Side-chain changes in a minibinder against a Streptomyces DUF4440 protein

The target is a DUF4440 domain-containing protein from Streptomyces, or possibly one domain of it. Its site spans strands, helices and loops, and mixes nonpolar patches with charged side chains.

Target sequence: MDPEVRTSRALARELLDPEFVEVGASGRRWTYEEMLAALPELSGSAPAGPRYRPSGMAGALLAPGIVLVTYETVIAGARARRSSLWRRAADATWRMYHHQATPVPAPSGDGA

Starting binder, a helical design of 79 residues: SVEAIFYMALFYEAGMYYNRAGKKKSKKSAELLKETRKLAKEIVKESEKDEDSDKLEELKEEFDEVLDEFYDLVEKLFQ

Predicted complex (target, then binder):
């Protein structure tokens, strides 16, 4: 296994809740196991581009041990609004329970 | 602390960027990513002790510096 893929999988196992689900900008749903299995195939899937650093980050404590985080990203020119639910586990670690990406449509080409 | 979880989310996005960078990654970029993970965890832990501590602010500043270096390095690999 590619060492960089091994690093990515180890990071995901520490970050993701075992019940994790993500719905990506394409509408595709990924479970914890599906995400781990897909990391090798996703490596190199997007060209290099502007920083992926989120903007507009906001959060809310919805309940003890449950935080909602919302933000935007621009990845390879595609803007998406994102939300993720973070849950504190019994061992006091925080893990991503759910992630949703909603694509922001490009402006009409009329003005370009 | 809600703000501390932002650092976990920032790490998540950096990890996705790292994975998508594919074969252009370096050992240095992997080390910086691992350091951002460590700092994010420390930020969450410290925030649960004392949200106003000077140590917490130092950890946040260090996280920002390491994360910026990570992005600068990986972006340069694609030039």

All structures and binding effects here are computed, and none has been tested experimentally. Each mutant is made from, and compared with, the best design so far, called the template.

Does V2L/F6A/L10F/F11Y bring about stronger binding than the template's? No; predicted binding is about the same, and the template stays. Binder positions 2 and 6 give up most of their strand contacts and touch only target Met57, while positions 10 and 11 keep their partners. Binder Glu3 now meets target Gly59 and Ala60, which may compensate.

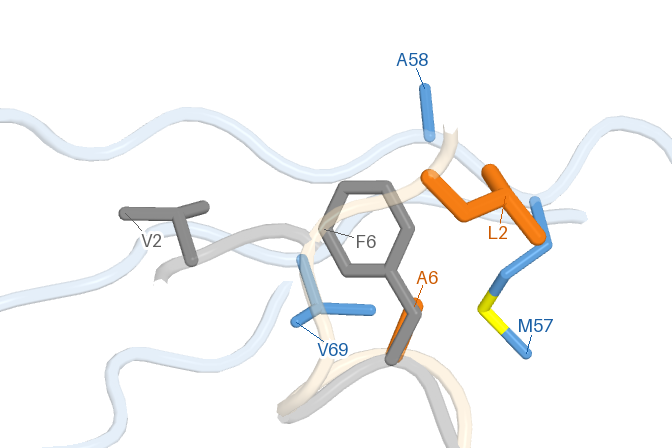
V2L and F6A near target Met57, Ala58 and Val69, with the old binder laid onto the new pose, old side chains gray, new ones orange and target residues blue. Only one of the repeated predictions is pictured each time, with dashes for its possible hydrogen bonds; the discussion ignores those that don't recur across predictions.

If we make F6Y/F11W/Y17L/Y71Q, do we lose affinity? Yes, predicted affinity falls. Binder Tyr6 adds a hydrogen bond to the target's Gly59 backbone, and Trp11 reaches target Glu14. However, binder position 71 trades target Tyr52 and Arg53 for Arg51. Removing two rings beside this target loop may be costly, but no change is isolated.

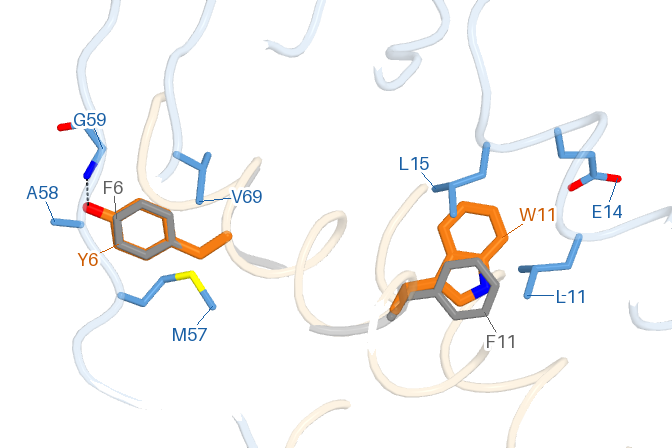
F6Y and F11W with target Leu11, Glu14, Leu15, Met57 and Gly59.

If we introduce V2Y/K25Y, should we expect the binder to improve? Yes, improvement is expected, and this becomes the template. Binder Tyr2 covers the same strand residues as valine, while Tyr25, in a loop, loses lysine's contact with target Glu4. These contacts do not explain the gain, though new ones from binder Tyr18, Asn19 and Arg20 might contribute.

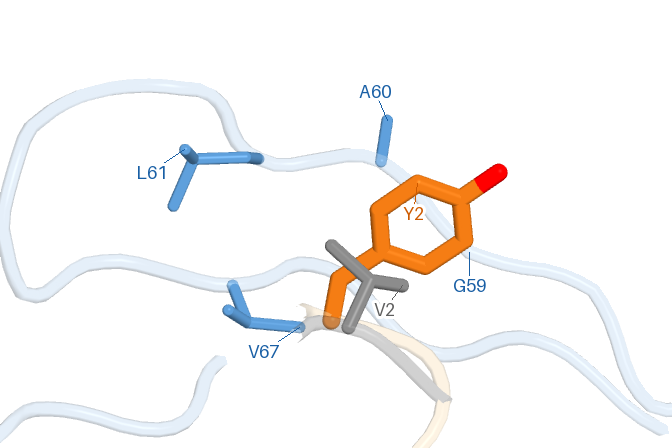
V2Y with target Gly59, Ala60, Leu61 and Val67.

Is A9G expected to enhance or reduce affinity? It is expected to reduce it sharply. Ala9, in the binder's first helix, lightly brushes target Met57, Val69, Tyr71 and Trp86; glycine grazes only Trp86. Binder Tyr12 also loses its hydrogen bond to target Glu22. Removing the methyl group probably leaves a gap and loosens the helix.

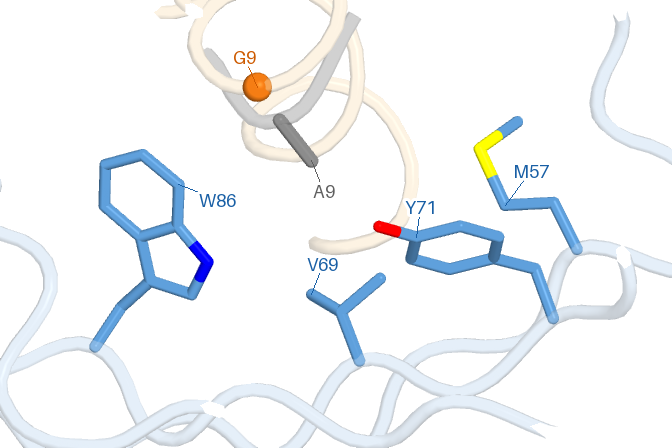
A9G with target Met57, Val69, Tyr71 and Trp86.

Does A9Y/Y18H strengthen binding? No, modeled binding weakens greatly. Binder Tyr9 presses against target Tyr52, Tyr71, Trp86 and Met96, but binder positions 2, 5 and 6 lose some strand contacts. His18 retains little of tyrosine's packing against target Glu4 and Thr7. Together with the glycine result, this suggests a space sized for alanine at position 9, though His18 may share the blame.

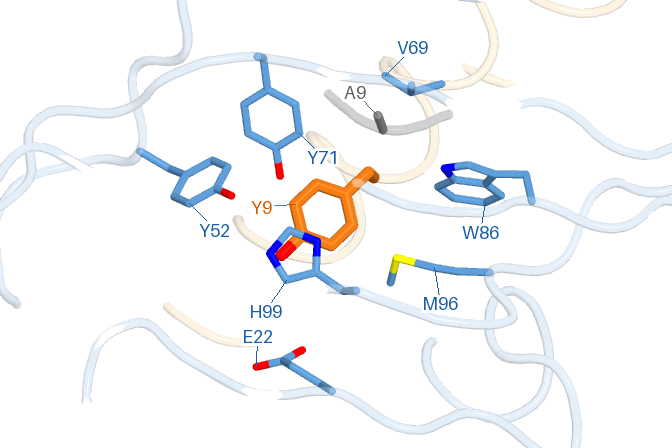
A9Y with target Tyr52, Tyr71, Trp86 and Met96.

If we make N19Y/F78W, do we lose affinity? Yes, computed affinity drops. Binder Tyr19 spreads onto target Val5, Leu42 and Ser43, exchanging asparagine's hydrogen bond to target Ser8 for one to the Leu39 backbone. In the binder's third helix, position 78 shifts from target Gly49 and Pro50 to Ala48. Broader contact need not mean a better fit.

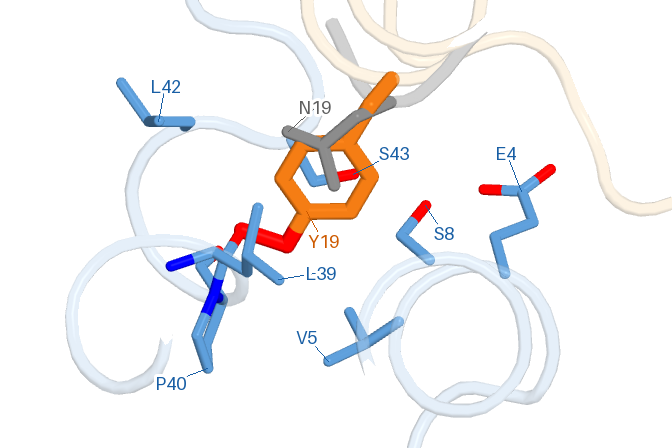
N19Y with target Val5, Ser8, Leu39, Leu42 and Ser43.

Should we expect E13F/D68F/Y71A/E75D to improve the binder? No, expect a steep decline. The mutant cannot be placed reliably on the target, so its contacts are unknown. In the template, binder Glu13 forms salt bridges with target Arg51 and Arg82, while binder Asp68 and Tyr71 engage target Arg53. Losing these together may be too much.

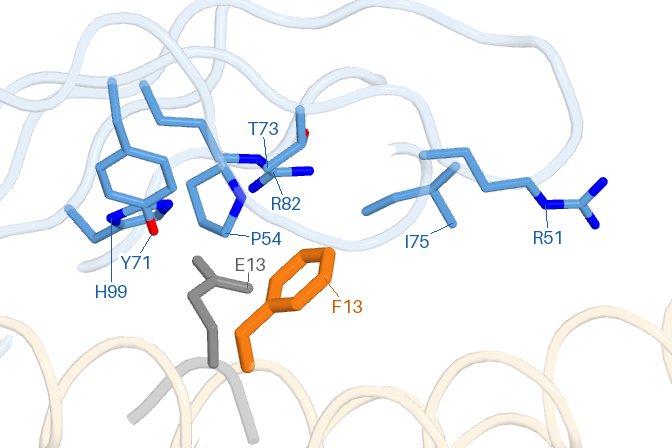
E13F with target Arg51, Pro54, Tyr71 and Arg82.

Is L33F/R37H expected to enhance or reduce affinity? It is expected to do neither, so the template stays. In the binder's second helix, Phe33 meets target Leu11 as leucine does. His37 still touches target Glu14 but lacks arginine's salt bridge to it and contact with Leu11, suggesting that the bridge is dispensable.

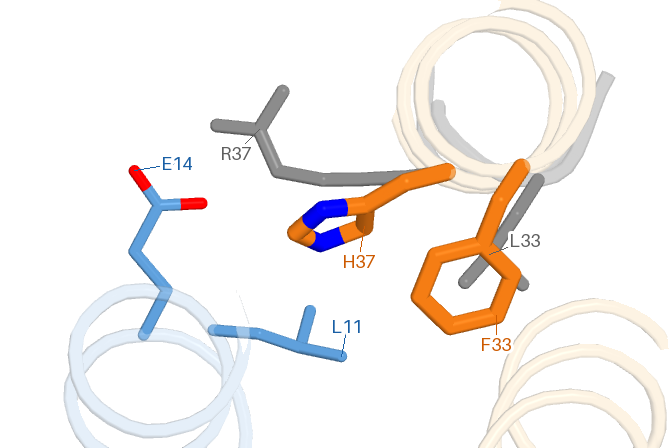
L33F and R37H with target Leu11 and Glu14.

Does G15F bring about stronger binding? Yes, stronger binding is predicted, and the change is carried forward. Gly15, in the binder's first helix, has no lasting target contact, whereas phenylalanine lies against target Ser8, Leu11, Ala12 and Leu39. The ring probably helps by shielding this largely nonpolar patch from water, and replacing glycine may also steady the helix.

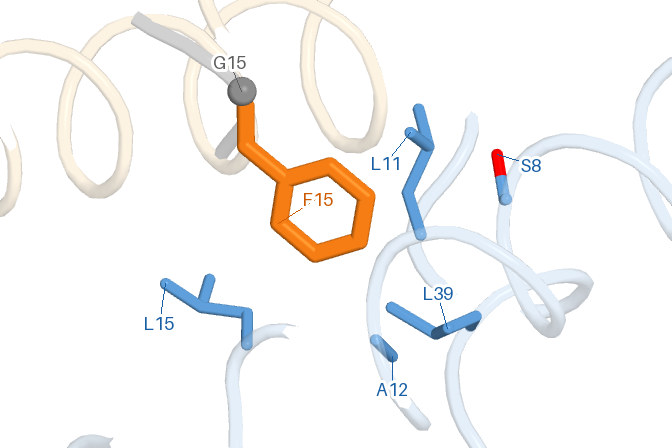
G15F with target Ser8, Leu11, Ala12, Leu15 and Leu39.

If we make E13I/Y25R, do we lose affinity? No, predicted affinity holds about level, and the template is unchanged. Binder Ile13 keeps glutamate's packing against target Tyr52, Pro54 and Tyr71 without its hydrogen bond to Tyr71. Binder Arg25 touches target Glu4, as Tyr25 does in this template. Packing may matter more than charge at position 13.

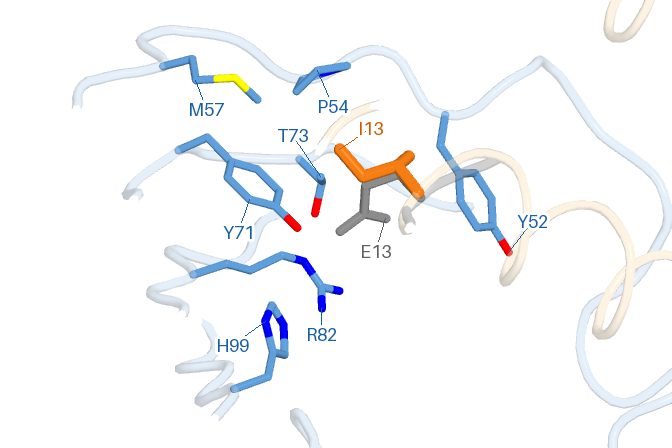
E13I with target Tyr52, Pro54, Tyr71 and Arg82.

If we introduce Y12I/E13T, should we expect improvement? No, expect a large decline, with no dependable bound arrangement. The template's Tyr12 rests against target Leu15, Met96 and His99 and hydrogen-bonds to Glu22. Since position 13 tolerates isoleucine, loss of this ring is the likelier cause, although two adjacent beta-branched residues could also strain the helix.

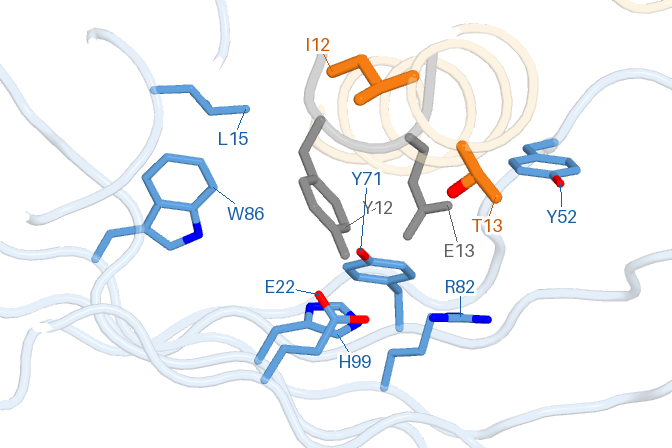
Y12I and E13T, laid onto the template's pose, with target Leu15, Glu22, Tyr71 and His99.

Is Y17T expected to enhance or reduce affinity? Neither effect is expected, and the change is not kept. Binder Thr17 still touches target Arg51 but loses tyrosine's contact with Tyr52 and hydrogen bond to the Gly49 backbone. Those loop interactions appear to add little.

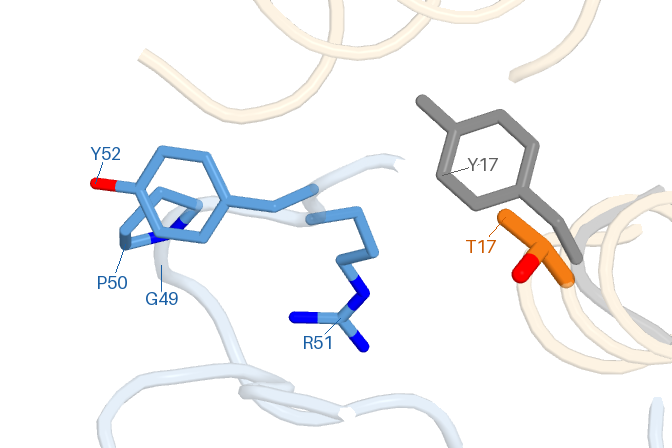
Y17T with target Gly49, Pro50, Arg51 and Tyr52.

Does Y2P/Y12F/K23I/Y25L give stronger binding than the template's? No, predicted binding weakens. Binder Pro2 and Phe12 keep their packing partners, but Phe12 lacks the hydroxyl that bonds to target Glu22. Binder loop positions 23 and 25 also loosen their contact with target Glu4. The missing hydrogen bond is a plausible cause, though it is not tested alone.

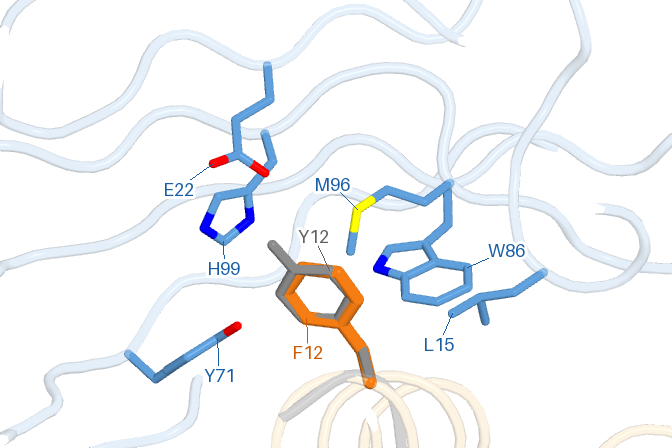
Y12F with target Leu15, Glu22, Met96 and His99.

If we make F6Y/Y71K, do we lose affinity? Yes, modeled affinity falls. Binder Tyr6 again keeps phenylalanine's contacts and bonds to target Gly59. Binder Lys71 loses tyrosine's hydrogen bond to the target's Tyr52 backbone and brings positive charge near Arg53. Repulsion, or the cost of burying the new hydroxyl at position 6, could be responsible.

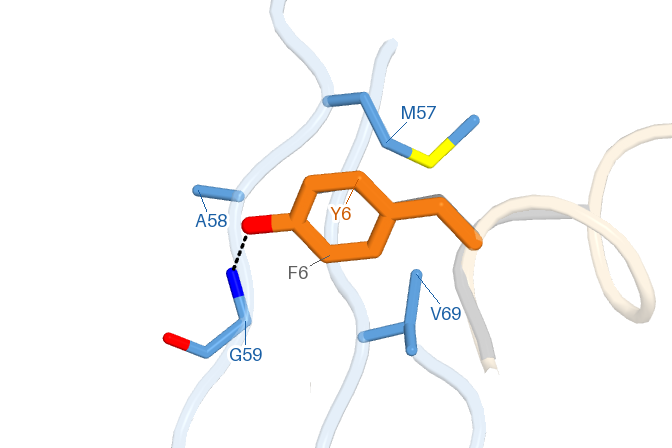
F6Y with target Met57, Ala58, Gly59 and Val69.

Should we expect E48D to improve the binder? No, expect no meaningful difference, so glutamate stays. Glu48, in the binder's second helix, forms a salt bridge with target Arg88 and a hydrogen bond with Trp94. The shorter aspartate holds neither, suggesting that these links contribute little.

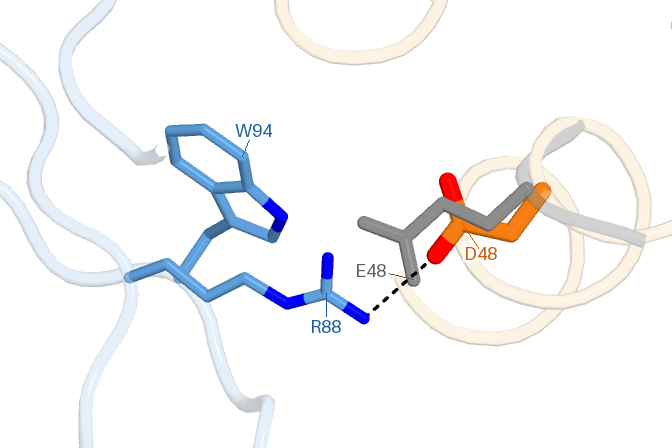
E48D with target Arg88 and Trp94.

Is Y2V/E13K/R37F/F78N expected to enhance or reduce affinity? It is expected to enhance it, and all four changes are kept. Binder Phe37 replaces the salt bridge to target Glu14 with packing across Leu11, Glu14 and Leu15. Val2 adds target Leu61, and Asn78 eases away from target Ala48. Lys13 keeps glutamate's packing but loses its hydrogen bond and sits near the like-charged target Arg82. Added nonpolar burial may outweigh that cost, but no single change can be credited.

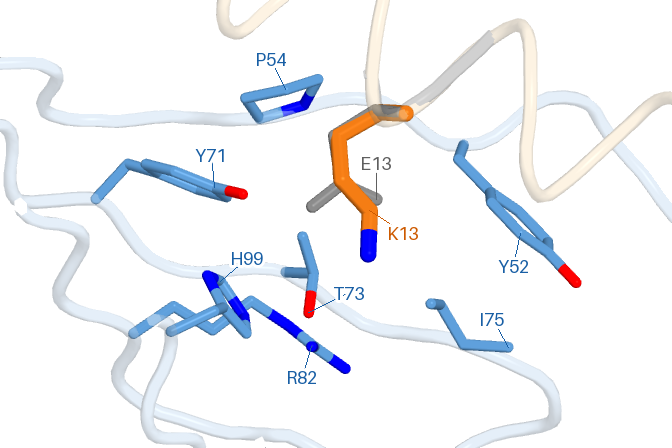
E13K with target Tyr52, Pro54, Tyr71 and Arg82.

This mutant is the best design overall and is predicted to be far better than the start. It carries E13K/G15F/K25Y/R37F/F78N, with position 2 back at valine.

Final sequence: SVEAIFYMALFYKAFMYYNRAGKKYSKKSAELLKETFKLAKEIVKESEKDEDSDKLEELKEEFDEVLDEFYDLVEKLNQ

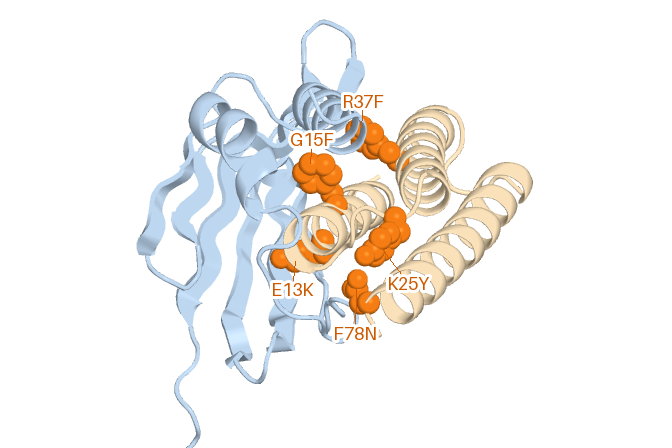
The final complex, with the target pale blue, the binder pale orange and side chains that differ from the start as orange spheres.

The predictions favor an interface carried by the binder's first helix. Nonpolar side chains at positions 2, 5 and 6 cover the target's strands, alanine suits position 9, and tyrosine at 12 supplies both a ring and a hydrogen bond to target Glu22. Phenylalanine at 15, facing the target's helical leucines, is the clearest gain, and phenylalanine at 37 may extend that packing. Position 13 seems to need packing more than a particular charge, while 17 and 48 tolerate shorter side chains.

The predictions argue against glycine at binder position 9. With less certainty, because the changes come in groups, they also disfavor bulk at 9 or 19, tyrosine at 6, and replacing the tyrosines at 12 or 71.